Side-chain swaps in a nanobody against a DUF6894 protein

The target is a DUF6894 domain-containing protein from Bradyrhizobium: MGRYFFDVIADGELTTDEEGMILPDMASVRREVSLSLADLARDTVRREGCPRLAISVRNEDGPICEAVFQWGLETKH

The starting nanobody, numbered sequentially like the target, is: QVQLVESGGGLVQVGGSLRLSCVVSGSVSFYRSMGWYRQAPGKRREMVADITRAGVTNYAGSVKGRFTISRDNAKKTSYLQMNNVKPEDTGVYYCRLLSFSSYWGQGTQVTVSS

Modelled complex:
Amino acid sequence: MGRYFFDVIADGELTTDEEGMILPDMASVRREVSLSLADLARDTVRREGCPRLAISVRNEDGPICEAVFQWGLETKH
Amino acid sequence: QVQLVESGGGLVQVGGSLRLSCVVSGSVSFYRSMGWYRQAPGKRREMVADITRAGVTNYAGSVKGRFTISRDNAKKTSYLQMNNVKPEDTGVYYCRLLSFSSYWGQGTQVTVSS
Repeated sequence: MGRYFFDVIADGELTTDEEGMILPDMASVRREVSLSLADLARDTVRREGCPRLAISVRNEDGPICEAVFQWGLETKH
Repeated sequence: QVQLVESGGGLVQVGGSLRLSCVVSGSVSFYRSMGWYRQAPGKRREMVADITRAGVTNYAGSVKGRFTISRDNAKKTSYLQMNNVKPEDTGVYYCRLLSFSSYWGQGTQVTVSS
């Protein structure tokens, strides 16, 4: 059991997680960040604008991992 | 504008069951945890249960084994199933959504009668 913080970086803008989540292990952390990023990506695409999203996960001791979503559309001739 | 609307509160007899619902509306990313808090008269608001996006649950010791939290992410709804209720469960129950910040509902009254 530990408290983990999920900071959001959207197109360079950081939103710090002040509350955090209590999670039992790293498998739960990985599942949580993956599902959260997918939800955010879906919402961001619908609202237009941000081609790059990241969630940086940290605990009290510092950074643990980061999940990144980036997409683009290129028109070819 | 984000709104959280609780429903399902009311009068319930000791040992009975009640199911609370909280529906989230408005433009908010629904990627974080949802929870239920309660406040009895003259007491501080206390956590009852919460559930993360991936389904990890946490319960206050006083309700563990009796209450169950769940969520339906497609409907942006959380549920609190209250079983084997006790008089000390009486209070106003508040839904909470943790997104970029915390959002709170207006509360629904639960009264346990003996």

Nothing here is measured; every structure and every effect on binding is a computed prediction.

In the binder, Arg32 of CDR1 lies against target Phe6, hydrogen-bonds to its backbone and pairs with Asp17. Binder Arg53, in CDR2, touches target Leu35 and pairs with Asp39. Which direction does binding move with R32P and R53G? Steeply downward, the prediction says, and no reliable complex emerges. Neither replacement can form a salt bridge, and both may disturb their loops.

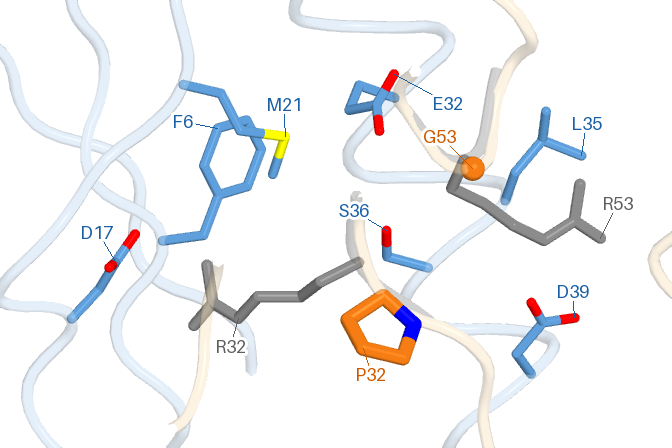
R32P and R53G are overlaid on the starting pose near target Phe6, Asp17 and Asp39, with old side chains gray, new ones orange and target residues blue. Each close-up shows one of several predicted models, with close polar atoms joined by dashes; the text goes by what most predictions agree on, which may be fewer bonds.

Binder Ser29 hydrogen-bonds to target Asp43, while binder Tyr31 rests on target Val8, Ser36 and Leu40. Do S29Y and Y31K undermine what the parent, our best design so far, does well? Yes, predicted binding falls sharply, with no dependable placement. Lysine may suit this largely nonpolar patch poorly, though either swap could be responsible.

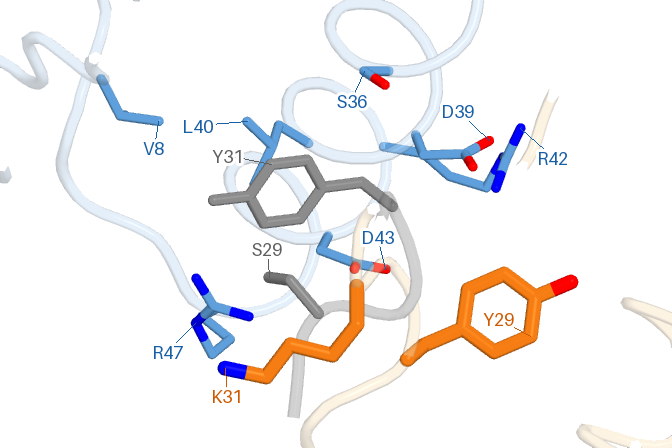
S29Y and Y31K are overlaid on the parent's pose near target Val8, Leu40 and Asp43.

Take binder Tyr31 again, along with Leu98, which reaches from CDR3 to target Glu19. If we make Y31V and L98K, do we lose affinity? No, we are predicted to gain a great deal. Lys98 keeps the Glu19 contact, forms a salt bridge with target Asp17 and hydrogen-bonds to the Gly20 backbone. Val31 has no lasting contact and binder Arg32 loses its backbone bond, but binder Phe30 now meets target Val8. A positive charge plausibly suits this acidic loop, although we cannot separate the swaps. Both carry forward into the new parent.

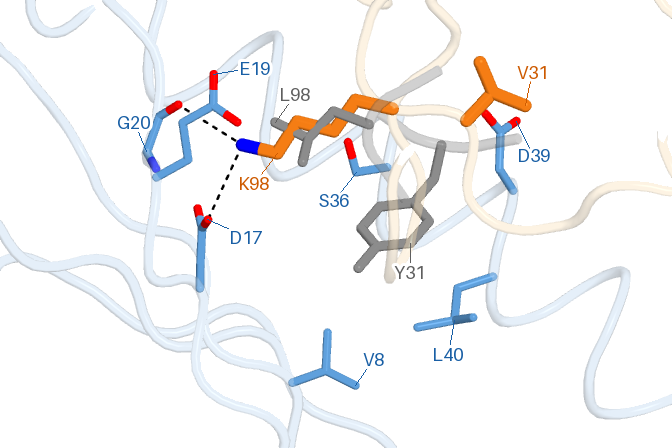
Y31V and L98K appear with target Val8, Asp17, Glu19 and Gly20.

Binder Arg32 now touches target Phe6, Met21 and Asp17, and binder Arg53 still meets target Leu35 and Asp39. Can you work out what R32I and R53T do to recognition? It suffers badly in the prediction. Ile32 keeps only Met21, and Thr53 merely grazes the target helix. These shorter, neutral side chains probably lack the reach to replace the lost salt bridges with packing.

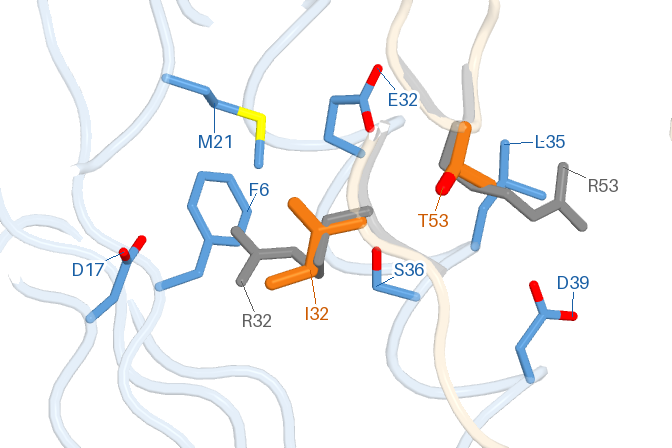
R32I and R53T appear with target Asp17, Met21, Leu35 and Asp39.

Binder Phe30 nestles among target Val8, Ser36, Leu40 and Ile55, and binder Arg32 pairs with target Asp17. Which way does binding go with F30A and R32K? Downward, as modelled. Lys32 preserves the salt bridge and bonds to the target's Phe6 backbone, but Ala30 only brushes target Leu40 and Asp43. Hydrophobic packing lost with nothing to replace it may be the cost, though the lysine could contribute.

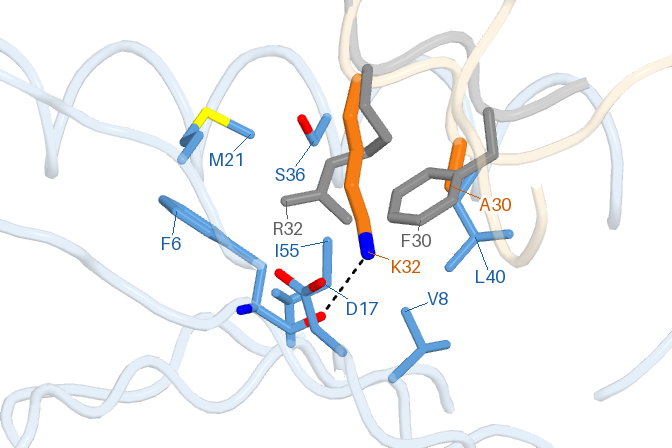
F30A and R32K are shown beside target Phe6, Val8, Asp17 and Leu40.

Binder Val56 sits on target Leu23, and binder Arg32 on target Phe6, Met21 and Asp17. Do R32W and V56H undermine the parent? Yes, predicted binding weakens. Trp32 spreads over target Phe6, Met21, Ser36 and Ile55, and His56 adds target Pro24. Yet the salt bridge from position 32 goes, and binder Phe30 leaves target Val8 and Ile55, perhaps crowded out by tryptophan.

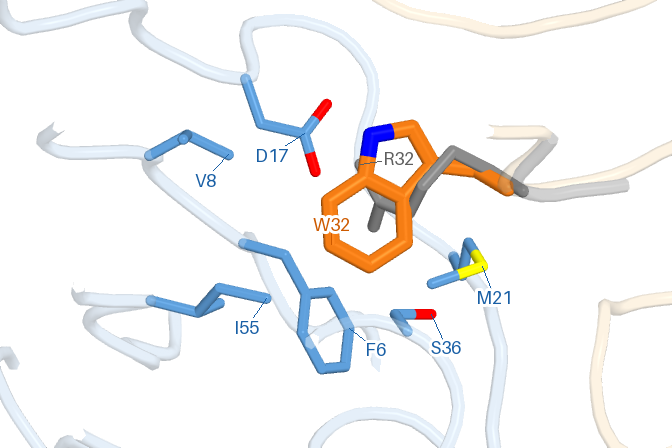
R32W is shown beside target Phe6, Met21, Ser36 and Ile55.

Recall binder Phe30 in the patch around target Val8, and binder Arg53 paired with target Asp39. If we make F30I and R53F, do we lose affinity? No, predicted affinity rises. Phe53 lies along target Leu35, Ser36 and Asp39, its backbone bonding to Glu32. Ile30 holds no stable contact, but binder Val31 settles onto target Ser36 and Leu40. Binder Arg32 trades its salt bridge for a bond to the target's Phe6 backbone. Better packing along the helix may outweigh the lost charge pairs. This mutant becomes the parent.

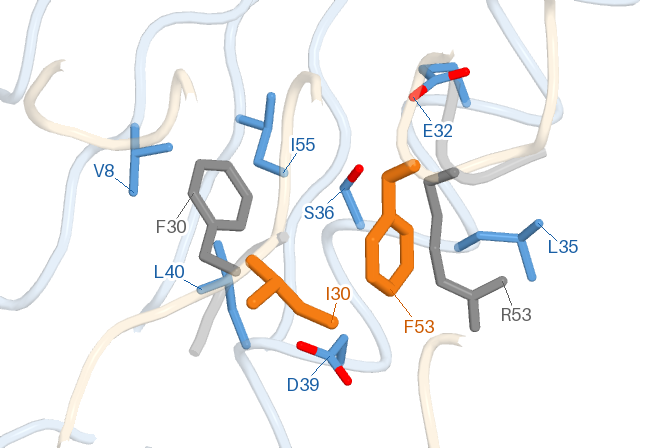
F30I and R53F appear with target Val8, Leu35, Ser36 and Asp39.

Binder Ser29 now just grazes target Leu40, while binder Lys98 engages target Asp17, Glu19 and Gly20. How do you suppose S29W and K98Y affect recognition? It is predicted to suffer greatly, and the binder finds no convincing position. Giving up lysine's bonds to the acidic loop may hurt, as may the added bulk.

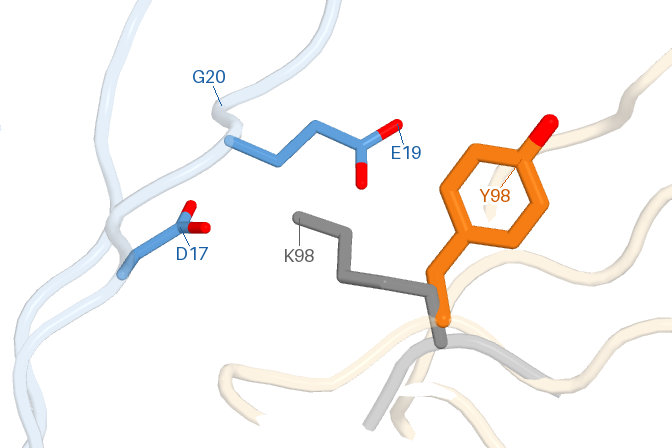
K98Y is overlaid on the parent's pose near target Asp17, Glu19 and Gly20.

Binder Val31 and Phe53 together cover target Leu35, Ser36, Asp39 and Leu40. Which direction does binding move with V31N and F53Y? Far downward in the prediction, leaving no trustworthy complex to inspect. Both swaps add polar groups, which may be costly to bury against this helix.

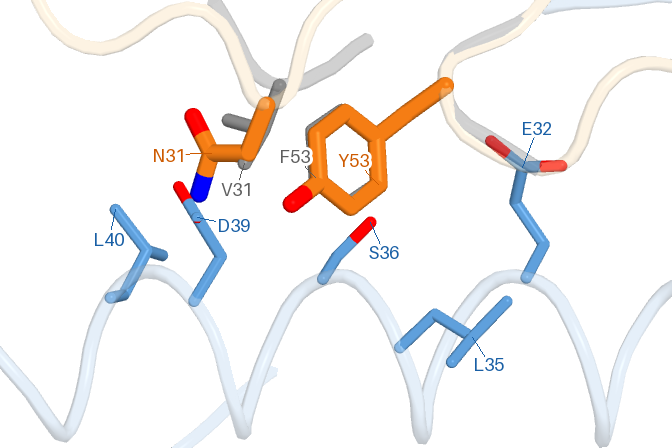
V31N and F53Y are overlaid on the parent's pose near target Leu35, Ser36 and Leu40.

Binder Phe100, in CDR3, leans on target Val8, Thr15 and Leu40, the last of which binder Ser29 also brushes. Do S29N and F100I undermine the parent? Yes, computed binding drops severely, and the placement is too uncertain to read contacts from. Isoleucine may be unable to span the patch that the aromatic ring covers, though Asn29 could share the blame.

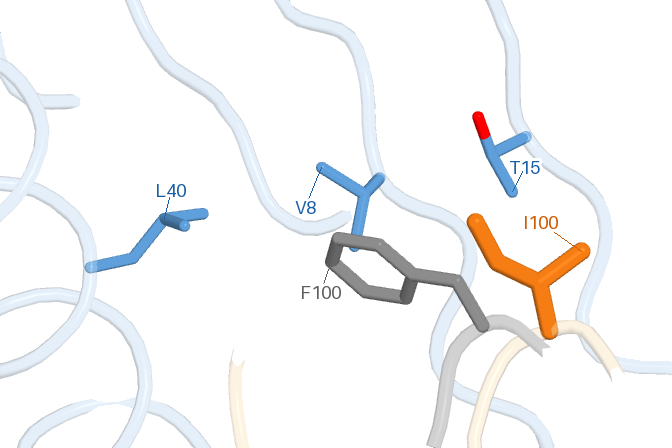
F100I is shown beside target Val8, Thr15 and Leu40.

Binder Phe53 holds the target's helix and binder Lys98 its acidic loop. If we restore the starting residues with F53R and K98L, do we lose affinity? Yes, predicted affinity falls a long way. Arg53 recovers its salt bridge to target Asp39, but Leu98 touches only target Glu19, and binder Val31 slips off target Ser36 and Leu40. This suggests that Phe53, Lys98 or both matter to the earlier gains.

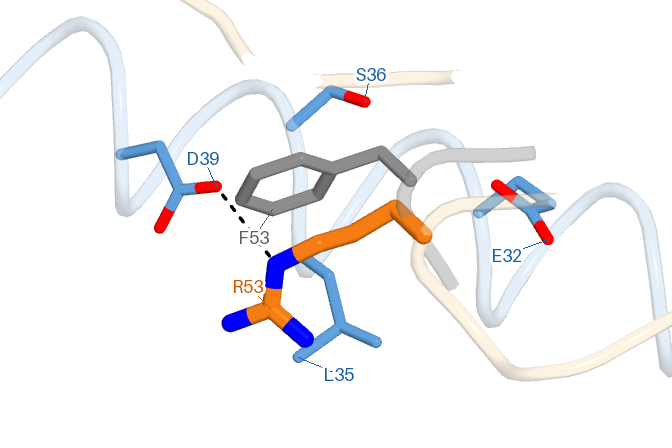
F53R is shown beside target Glu32, Leu35, Ser36 and Asp39.

Binder Val56 touches only target Leu23, while binder Lys98 bonds to target Asp17 and Gly20. Can you help me reason through the effect of V56F and K98H on recognition? It looks essentially the same in the prediction. Phe56 extends across target Leu23, Pro24, Ser28 and Arg31. His98 hydrogen-bonds to target Asp17 and stays against Glu19, without the salt bridge or the Gly20 bond. Broader packing may offset a looser hold on the loop, or both swaps may be neutral. We keep the parent.

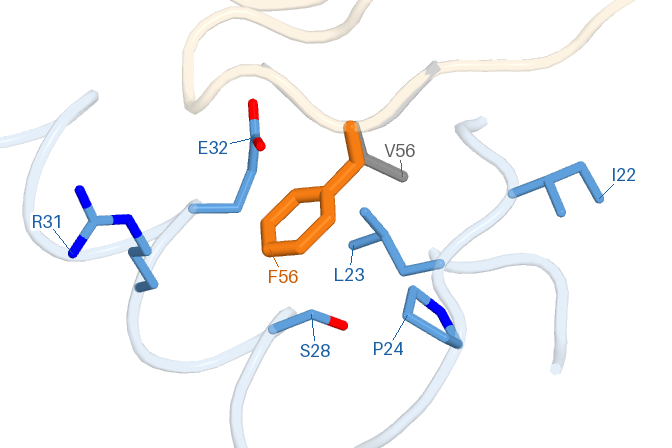
V56F is shown beside target Leu23, Pro24, Ser28 and Arg31.

Return to binder Ser29, at the edge of target Leu40, and binder Phe100, on target Val8, Thr15 and Leu40. Which way does binding move with S29Y and F100T? Sharply downward, as computed. Thr100 retains only target Thr15, and Tyr29 makes just glancing contacts. Binder Arg32 also loses its bonds to the backbone of target Phe6 and Thr15. A small polar residue at position 100 probably leaves the nonpolar patch poorly covered.

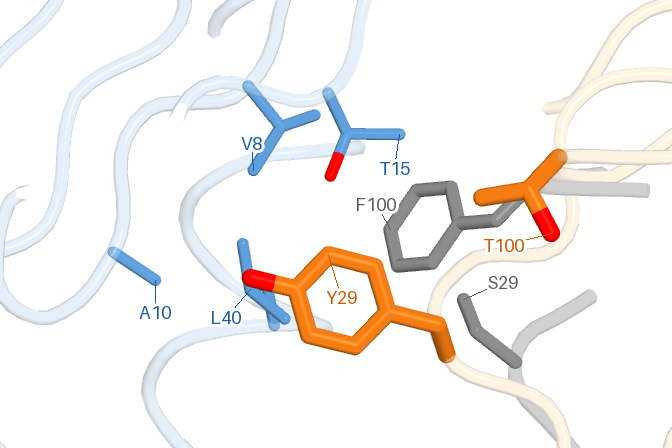
S29Y and F100T appear with target Val8, Ala10, Thr15 and Leu40.

In the parent, Arg32 makes those two backbone bonds and lies against target Asp17 and Met21, while binder Phe100 covers the patch at target Val8. Do R32A and F100V undermine this arrangement? Yes, predicted binding is much poorer, and no credible complex forms. Both side chains shrink, which likely sacrifices hydrogen bonding and packing at once.

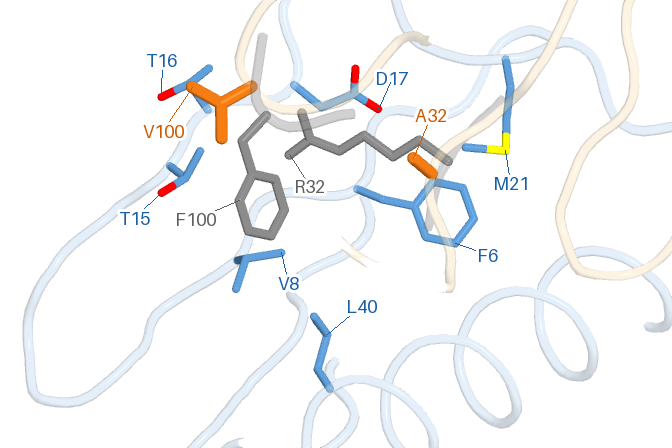
R32A and F100V are overlaid on the parent's pose near target Phe6, Val8, Thr15 and Met21.

Binder Ser29 and Phe100 both border target Leu40. If we make S29L and F100Y, do we lose affinity? Yes, modelled affinity falls steeply. Leu29 now rests on target Leu40, while Tyr100 keeps target Val8 and Thr15 but leaves Leu40. Binder Val31 loses its packing on target Ser36 and Leu40, and binder Arg32 its Thr15 bond. The extra hydroxyl or the larger residue at 29 may be enough to unsettle a close fit.

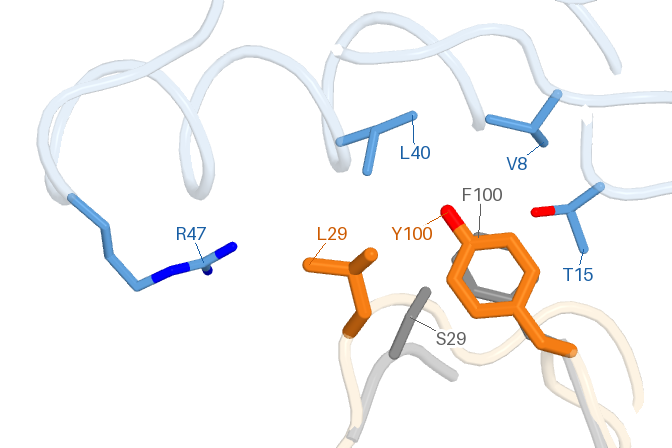
S29L and F100Y appear with target Val8, Thr15 and Leu40.

Binder Ser99 has no persistent contact with the target, whereas binder Arg32 grips its backbone at Phe6 and Thr15. What would you expect R32L and S99G to do to recognition? It suffers heavily in the prediction. Leu32 only skims target Met21, Glu32 and Ser36, and Gly99 gains no partner. Binder Val31 and Lys98 lose contacts too. Leucine's side chain cannot donate hydrogen bonds, a likely cost, and glycine may loosen CDR3.

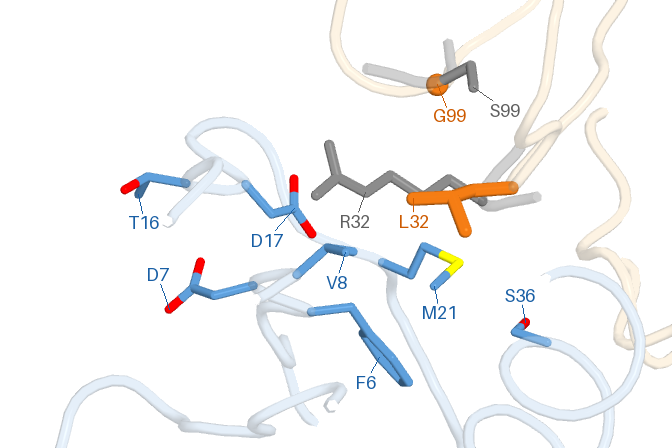
R32L and S99G appear with target Phe6, Asp17, Met21 and Ser36.

Now pair binder Arg32 with Phe53, which lies on target Leu35, Ser36 and Asp39. Which direction does binding move with R32Y and F53K? Far downward, as modelled. Tyr32 keeps the bond to target Phe6 but not the one to Thr15, and Lys53 stays on the helix and pairs with target Asp39. Meanwhile binder Val31 comes off target Ser36 and Leu40, and binder Lys98 releases target Gly20. Once more, a salt bridge to Asp39 seems unable to repay the losses around it.

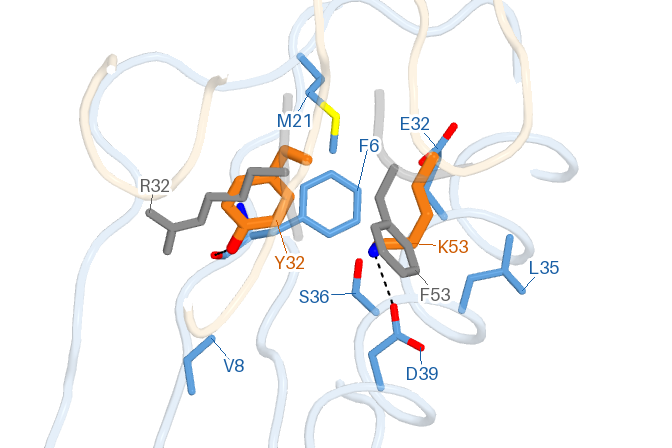
R32Y and F53K appear with target Phe6, Met21, Leu35 and Asp39.

Binder Arg32 and Lys98 both meet target Asp17. Do R32Y and K98W undermine what the parent does there? Yes, expected binding is far weaker, with no reliable structure to examine. Two bulky neutral rings replace two positive charges beside an acidic loop, so both shape and electrostatics may be at fault.

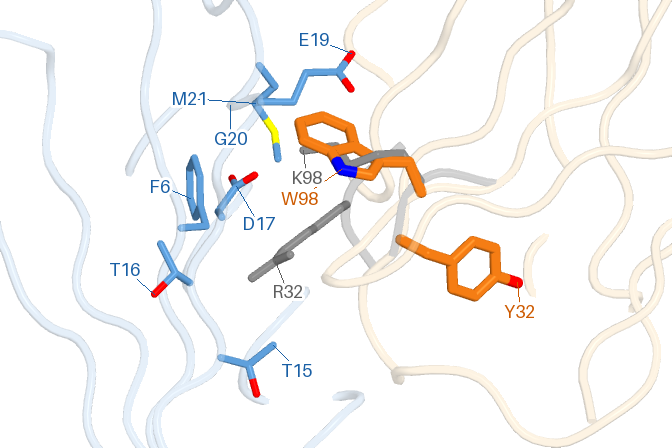
R32Y and K98W are overlaid on the parent's pose near target Phe6, Asp17, Glu19 and Gly20.

Binder Ser33 lightly brushes target Met21, and binder Phe53 covers target Leu35, Ser36 and Asp39. If we make S33G and F53M, do we lose affinity? Yes, the predicted loss is large. Met53 keeps target Leu35 and Asp39 but not Ser36, and Gly33 has no stable contact. Binder residues 29 to 31 gain hydrogen bonds to the helix, yet binder Lys98 loses its salt bridge to target Asp17 and its contact with Glu19. Perhaps a more flexible CDR1 lets the binder shift at the acidic loop's expense.

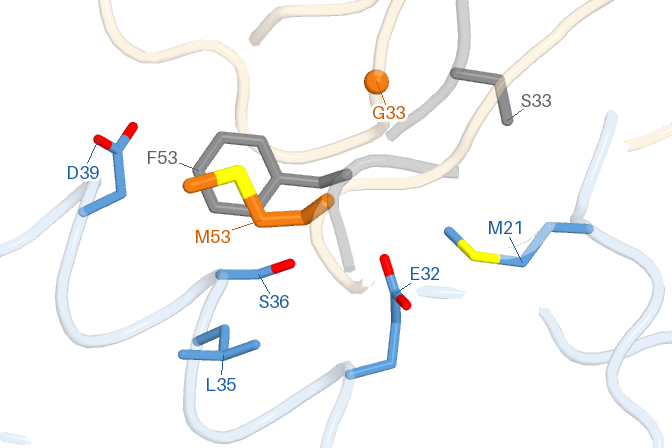
S33G and F53M appear with target Met21, Leu35, Ser36 and Asp39.

The best design overall carries F30I, Y31V, R53F and L98K. Its interface is modelled with confidence, and it is predicted to bind far better than the starting nanobody.

Its sequence is: QVQLVESGGGLVQVGGSLRLSCVVSGSVSIVRSMGWYRQAPGKRREMVADITFAGVTNYAGSVKGRFTISRDNAKKTSYLQMNNVKPEDTGVYYCRLKSFSSYWGQGTQVTVSS

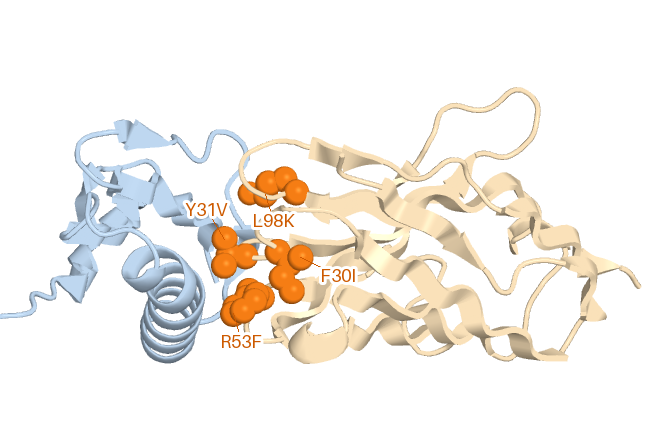
The final complex shows the target in pale blue and the binder in pale orange, with the side chains that differ from the start as orange spheres.

So what does this target want from a binder? Along its helix, the predictions favor nonpolar packing, with binder Phe53 over target Leu35, Ser36 and Asp39, and binder Val31 reaching target Leu40. They also favor phenylalanine at binder position 100, spanning target Val8, Thr15 and Leu40. Around the acidic loop they favor long, positive hydrogen-bond donors: binder Arg32 bonding to the backbone of target Phe6 and Thr15, and binder Lys98 pairing with target Asp17. Binder Arg96 pairs with target Glu19, and binder Thr52 and Ala54 bond to target Glu32, though no mutant tests those three. There is some latitude at binder positions 56 and 98, where phenylalanine and histidine together keep pace.

The predictions disfavor mutants that replace binder Arg32 or Phe100, enlarge Ser29, put a polar side chain at 31, place tyrosine or tryptophan at 98, or give up Phe53 for a charge facing target Asp39. Because the swaps all come in pairs, each of these preferences is an inference about a position that is never varied alone.